The target was a DUF465 domain-containing protein from Acidobacteriota. Its site was largely helical and rich in charge, with Arg, Lys and Glu side chains surrounding a few nonpolar ones and loops on either side. The binder was an 88-residue minibinder. All structures and outcomes here were computed predictions, and none was measured in an experiment.

Target sequence: MPSRPSLPTFPSAAGGAACQSVRGGLTDEEVAIAREIRALKEEERALRRALREAERDQRPALQARLAALRAQGLELVARREEARHRRMVLLGHEAP

Starting binder: LRALRSALLRELRRSRRRLPPRNRRRLRALIAAAGGDDDDDDDAIDDFMDLLEQNWSALYSSASSSVIRAYRSFMRSYRRRLRRRRRR

Predicted starting complex, target first:
């Protein structure tokens, strides 16, 4: 969450520009998914650190957990891209 | 997919002089993220896509039609790759 698009550098503008700058361009769905992805990547990073330090008998369980996290991450990324595509089609930036 | 990422960055670099300073910094960050190297490293591609997503609304406002075409090609290819990774 290091990026806060609604930070006070710009007062969120009057309604005249609302459709261009509502939430830094992301829908609520996209923001929620991005938070889940970020949390999952932090967990994956910790797991990769643990794997570097793991003994041989510990490695299979850590590798299985890492694979499960990567599968979860792939599903989240795919859902986010579908949501982003829907927004971009509405804005005329992408074709259906 | 790596070729399309490179094409997108090339188009953005060609338009660099029209970019506000903040967008030039965003472009430099994207170039650095892509400086790795691999067309088979899903983690690197996903990391680049995360950074691209964070910055695209700002970059779009100054984007030429050729930048937008390159972006669309990259996104189409990236989403196709995601579908293949999901086995769907």
């Amino acid at each position: 969450m290091p990026s806060r698009p609604s930070l006070p550098t710009f007062p969120s503008a009057a309604g005249g520009a609302a459709c261009q700058s509502v939430r830094g361009g992301l829908t609520d769905e996209e923001v929620a998914i991005a938070r889940e992805i970020r949390a999952l990547k932090e967990e994956e990073r910790a797991l990769r650190r643990a794997l570097r330090e793991a003994e041989r008998d510990q490695r299979p369980a850590l590798q299985a957990r890492l694979a499960a996290l990567r599968a979860q991450g792939l599903e989240l990324v795919a859902r986010r891209e579908e949501a982003r595509h829907r927004r971009m089609v509405l804005l005329g930036h992408e074709a259906p | 997919l790596r070729a399309l990422r490179s094409a997108l960055l090339r188009e953005l670099r060609r338009s660099r002089r029209r970019l506000p300073p903040r967008n030039r910094r965003r472009l430099r960050a994207l170039i650095a993220a892509a400086g790795g190297d691999d067309d088979d490293d899903d983690d690197a591609i996903d990391d680049f896509m995360d950074l691209l997503e964070q910055n695209w609304s700002a970059l779009y406002s100054s984007a030429s039609s050729s930048v937008i075409r390159a972006y669309r090609s990259f996104m189409r290819s990236y989403r196709r790759r995601l579908r293949r990774r999901r086995r769907r």

The starting binder, which had no reliable modelled placement on the target, served as the baseline. Each design was made from the baseline and compared with it.

Design 1 combined D50Y and Y60N in binder helix 3 with R79K and L82Q in helix 4, and was predicted to bind worse. It exchanged an acid for a ring, a ring and a leucine for amides, and one base for another. Neither version docked convincingly, so contacts could not explain the result.

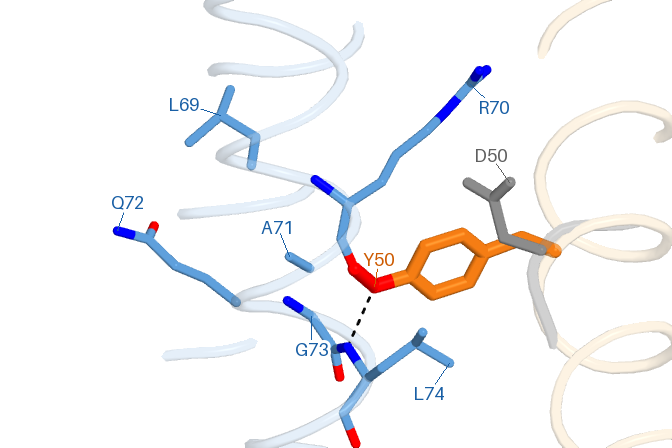
D50Y near target Arg70 and Leu74, with the old binder laid onto the new pose, the old side chain gray, the new one orange and target residues blue. The close-ups each come from a single predicted structure, whose polar contacts are dashed; a bond that most other predictions lack is treated as absent in the text.

Design 2, with S57D and L82V, was expected to be a weaker binder. It added negative charge to helix 3 and shortened a nonpolar side chain on helix 4, but its placement remained uncertain.

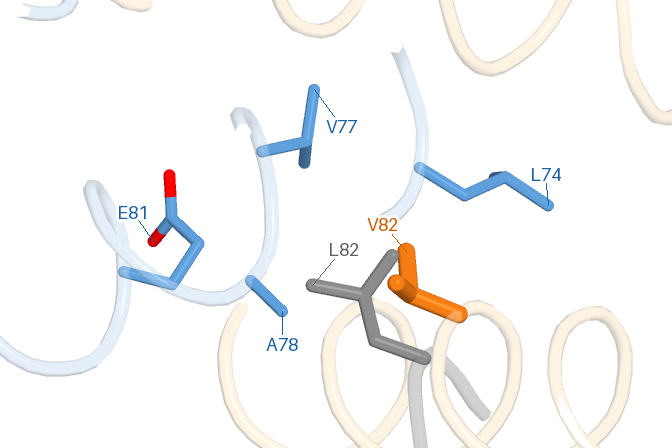
L82V with target Leu74, Val77, Ala78 and Glu81.

For design 3, R22K and Y71S, the predicted effect was negative. Helix 2 kept its charge and helix 4 lost an aromatic ring, with no dependable interface to interpret.

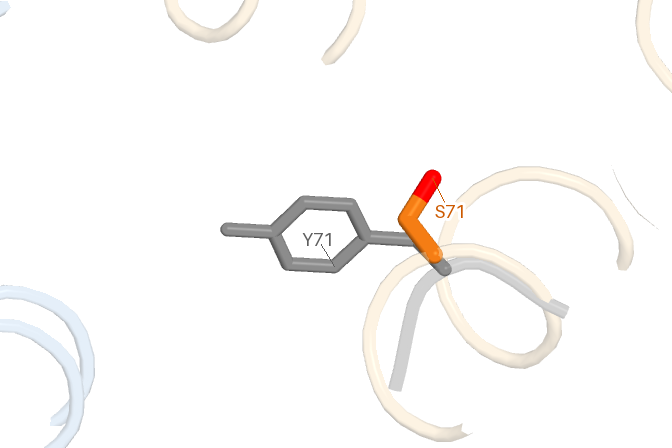
Y71S, with the old binder laid onto the new pose and no target residue close enough to draw.

Design 4 made D43E and R79M and was predicted to bind worse. A longer acid in helix 3 and one less positive charge in helix 4 left the pose unresolved.

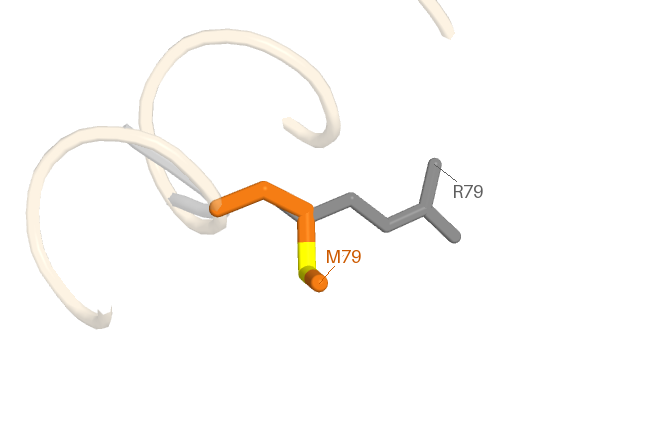
R79M, with the old binder overlaid on the new pose and no target residue in drawing range.

R22M and Y71N gave design 5, an expected weaker binder. It removed the charge from helix 2's position 22 and swapped a helix 4 ring for an amide, again without a credible pose.

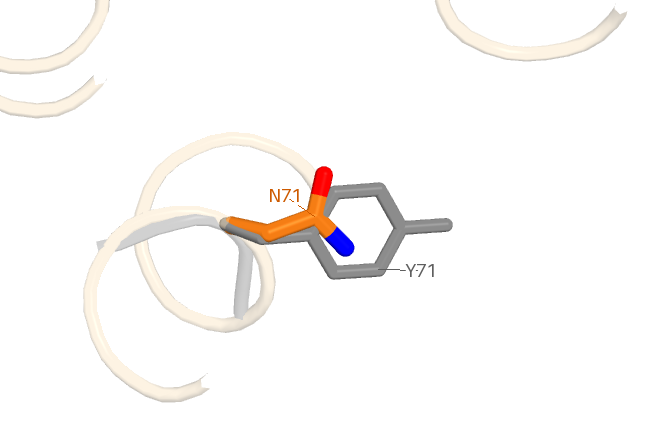
Y71N, with the old binder laid onto the new pose and no target residue near enough to show.

Design 6 paired E53N with L82V and was predicted to bind far better. A defined interface appeared. Binder Val82 rested against target Val77 and Ala78, a good match of small nonpolar groups, while binder Asn53 grazed target Gly24, Leu26, Arg80 and Arg84. Since L82V had not sufficed in design 2, the short neutral amide probably mattered, though it was never tested alone. Both edits entered the baseline.

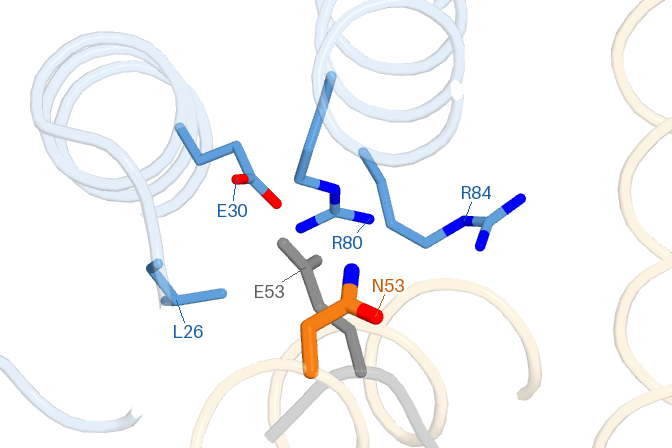
E53N with target Leu26, Glu30, Arg80 and Arg84.

Design 7, S57N with R85I, had a negative predicted effect. Binder Ser57 had only brushed target Gly24 and Gly25, whereas Asn57 hydrogen-bonded to the Gly25 backbone and Arg87. Binder Ile85 lay against target Leu74, as the arginine had. Binder Val82, however, lost target Val77, which may have outweighed the new hydrogen bonds.

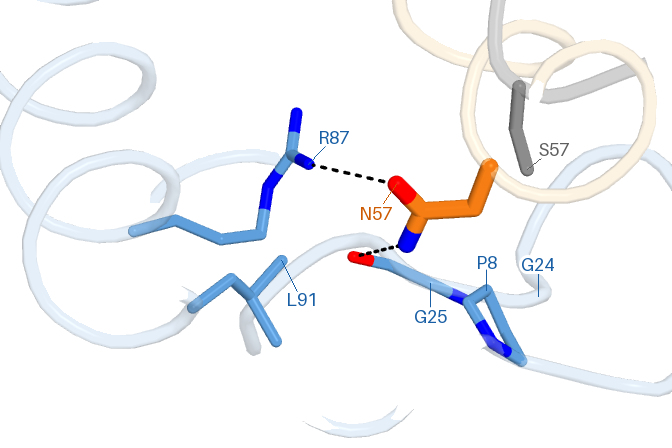
S57N with target Gly24, Gly25 and Arg87.

Design 8 brought together D43E, Q54S, Y71W and Y78H, and was expected to be a much weaker binder. The pose became unreliable. In the baseline, binder Asp43 had formed salt bridges with target Lys41 and Arg70, despite lying near Glu44, and binder Gln54 had skimmed target Gly24 and Leu26. Binder Tyr71 and Tyr78 had leaned on target Met88 and Glu81, respectively. Any of these size changes could have disturbed the fit.

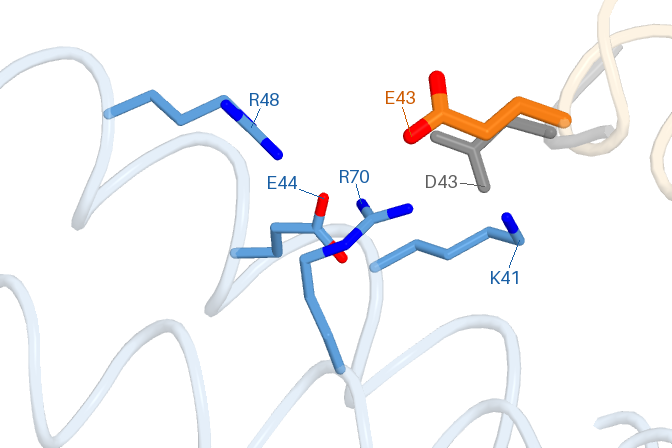
D43E with target Lys41, Glu44 and Arg70, the variant laid onto the earlier pose.

With D43Y and N53D, design 9 was predicted to bind far worse. It too had no settled placement. Tyrosine could not supply the charge that binder Asp43 had offered target Lys41 and Arg70, a plausible cost. Binder position 53 also turned acidic again, although the neighboring target Arg80 and Arg84 gave no obvious reason to reject an acid.

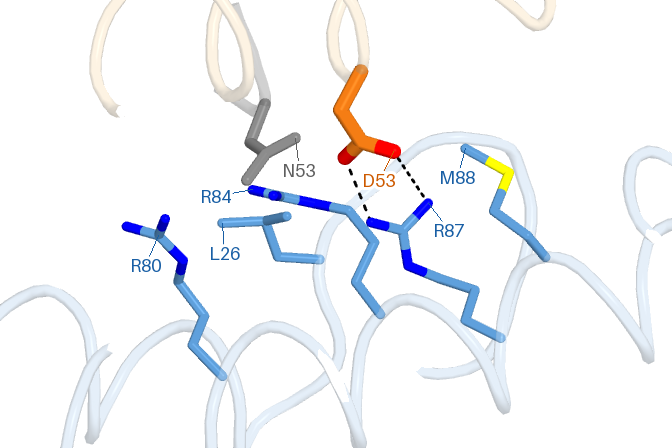
N53D with target Leu26, Arg80 and Arg84.

Design 10 introduced S57D and Y78W, and the predicted effect was positive. Binder Asp57 packed against target Gly25 and formed a salt bridge with Arg87, where serine had made only glancing contact with the loop. Binder Trp78 reached target Val77 and hydrogen-bonded to Glu81, which tyrosine had simply rested on. Binder Arg79 gained a salt bridge to target Glu94, while binder Asp50 lost its bridge to target Arg80 and binder Val82 left target Val77. Both edits were carried forward. S57D had also appeared in design 2, so its value may have depended on an established interface.

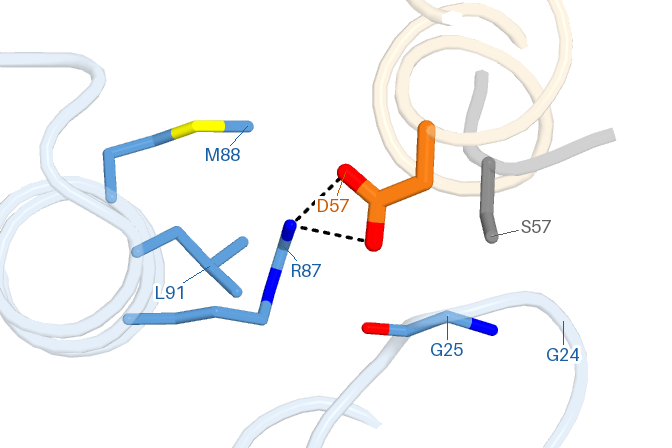
S57D with target Gly24, Gly25 and Arg87.

Design 11, carrying N53E, D57Y, Y60S and R72Q, was expected to be a far weaker binder. It no longer docked reliably. Binder Asn53 had lain against target Arg84, and binder Asp57 had paired with target Arg87. Binder Tyr60 had packed against target His93, whose backbone accepted a hydrogen bond from binder Arg72. With all these altered together, no single cause could be identified.

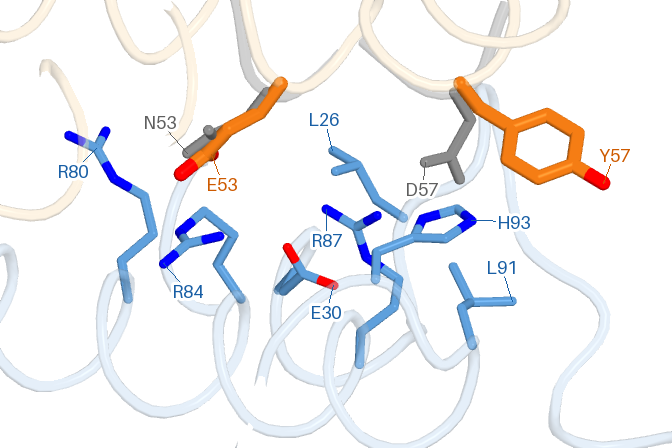
D57Y and N53E with target Leu26, Arg84 and Arg87, the variant laid onto the earlier pose.

Design 12 made R22S, Y60W, M75R and R86L, and its predicted effect was strongly negative. Binder position 22 had no stable contact in either form, and binder Trp60 added target Gly92 to the His93 contact. Binder Met75 had packed against target Arg84; Arg75 bridged to target Glu81 and Glu94 but put a like charge beside Arg84. Binder Leu86 touched target Leu74 and Glu75, giving up the arginine's salt bridges to target Glu75 and Glu82.

Elsewhere, binder Asp46 gained bridges to target Lys41 and Arg80 while approaching the like charge of Glu81. Binder Asp50, Asp57 and Trp78 lost target Arg38, Arg87 and Val77, respectively. The new charge pairs apparently did not repay the losses and repulsion.

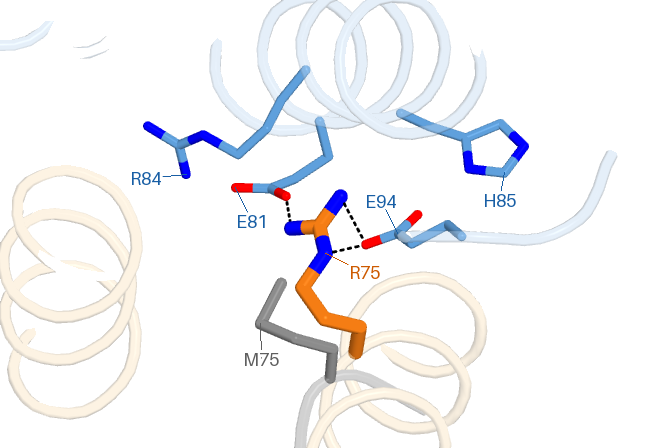
M75R with target Glu81, Arg84, His85 and Glu94.

R72Y and M75I made design 13, which was predicted to bind worse. Binder position 72 exchanged its hydrogen bond to the target His93 backbone for packing and a hydrogen bond with Glu94. Binder Ile75 kept methionine's contact with target Arg84, and binder Asp46 gained target Val77. These contacts offered no clear explanation, though the backbone bond may have helped hold the loop.

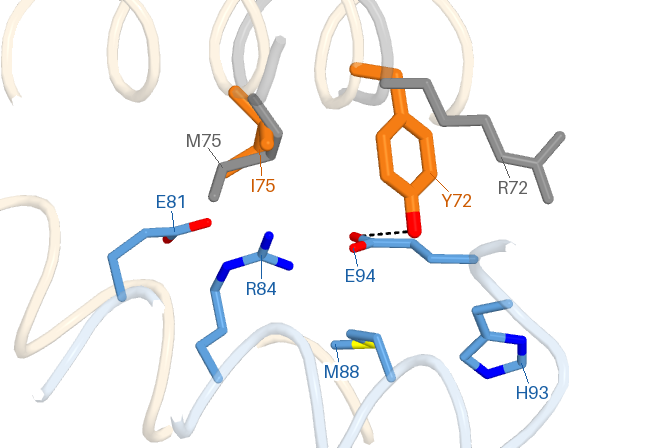
R72Y and M75I with target Arg84, His93 and Glu94.

Design 14, Y60H with W78Y, was expected to be a much weaker binder. The pose became uncertain once both rings shrank. Binder Tyr60 had contacted target His93 and binder Trp78 had engaged target Val77 and Glu81, so reduced packing was a possible cause.

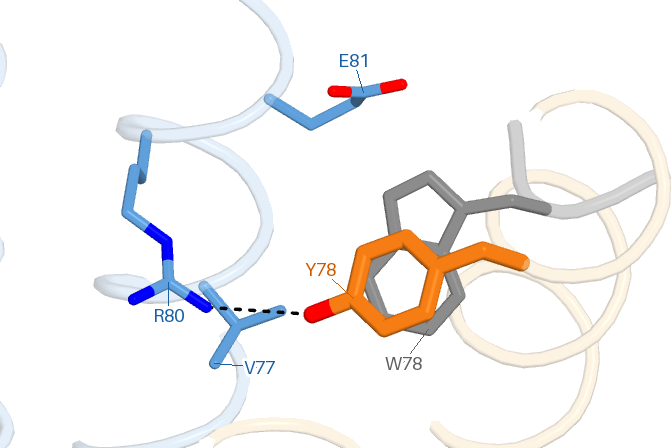
W78Y with target Val77, Arg80 and Glu81.

Design 15 combined M49V, Y60H, W78Y and R79A, and was predicted to bind better. Binder His60 kept the contact with target His93, and binder Val49, like methionine, only grazed target Arg80. Binder Tyr78 rested on target Glu81, without tryptophan's hydrogen bond or Val77 contact. Binder Ala79 still touched target Glu81, shedding the arginine's hydrogen bond to His85 and salt bridge to Glu94, but also its like-charge approach to Arg84. Binder Asp43 gained a bridge to target Arg70, and binder Asp46 gained packing with target Val77 and a backbone hydrogen bond to Arg80.

Only M49V and R79A separated this from design 14, so one or both made the difference, perhaps by easing repulsion at target Arg84. All four edits joined the baseline.

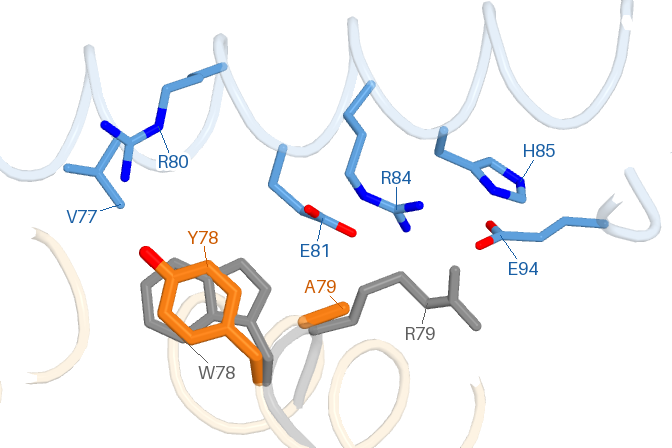
R79A and W78Y with target Glu81, Arg84, His85 and Glu94.

For design 16, with H60W, R72Q, M75R and R86L, the predicted effect was negative. Binder Trp60 stayed on target His93, but binder Gln72 only brushed that residue, losing the backbone hydrogen bond. Binder Arg75 paired with target Glu81 while again crowding the positive Arg84, and binder Leu86 again gave up the bridges to target Glu75 and Glu82. Binder Asn53 and Tyr78 gained hydrogen bonds to target Glu81 and Arg80, respectively. However, binder Asp46 lost its backbone bond to target Arg80, and binder Tyr71 lost target Arg84 and Met88. The overlap with design 12 cast suspicion on Trp60, Arg75 and Leu86 without separating them.

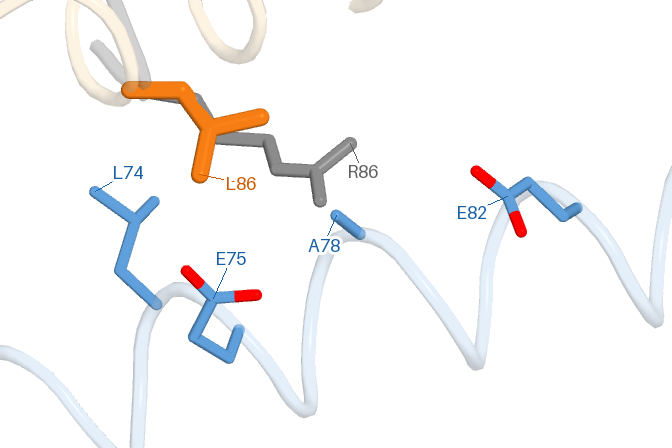
R86L with target Leu74, Glu75, Ala78 and Glu82.

Design 15 was the best overall, with a confidently modelled interface, and was predicted to bind far better than the start. It retained M49V, E53N, S57D, Y60H, R79A and L82V, with position 78 back at tyrosine.

Final binder: LRALRSALLRELRRSRRRLPPRNRRRLRALIAAAGGDDDDDDDAIDDFVDLLNQNWDALHSSASSSVIRAYRSFMRSYARRVRRRRRR

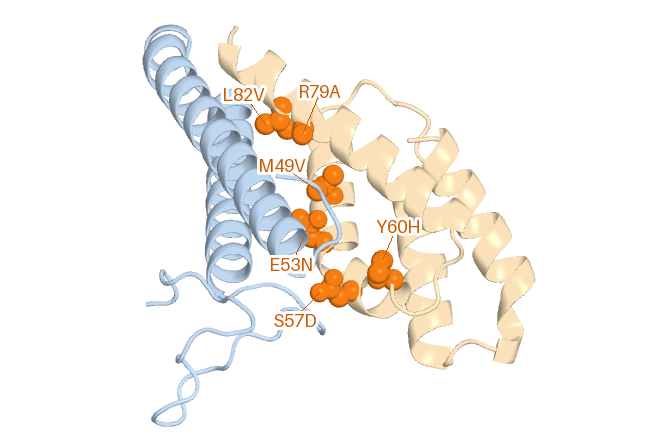
The final complex, with the target pale blue, the binder pale orange and side chains that differ from the start as orange spheres.

The predictions favored an acidic face on binder helix 3, with Asp43, Asp47 and Asp50 meeting target Arg70, Lys41 and Arg38, respectively, and binder Asp46 against target Val77 and Arg80. Further along, they favored neutral Asn53 beside target Arg84, short Asp57 by target Gly25, and a ring at binder position 60 against target His93.

On helix 4, they favored compact Val82 over target Val77 and Ala78, Tyr71 against target Arg84 and Met88, uncharged Met75 on target Arg84, and Tyr78 and Ala79 on target Glu81. Binder arginines suited positions 72, by the target His93 backbone, 85, against target Leu74, and 86, between target Glu75 and Glu82.

The changes to avoid, tentatively because edits always came in groups, were an acid at binder position 53, added positive charge beside target Arg84, and replacement of binder Asp43, Tyr71, Arg72 or Arg86. New hydrogen bonds or salt bridges did not ensure better predicted binding when established contacts were lost.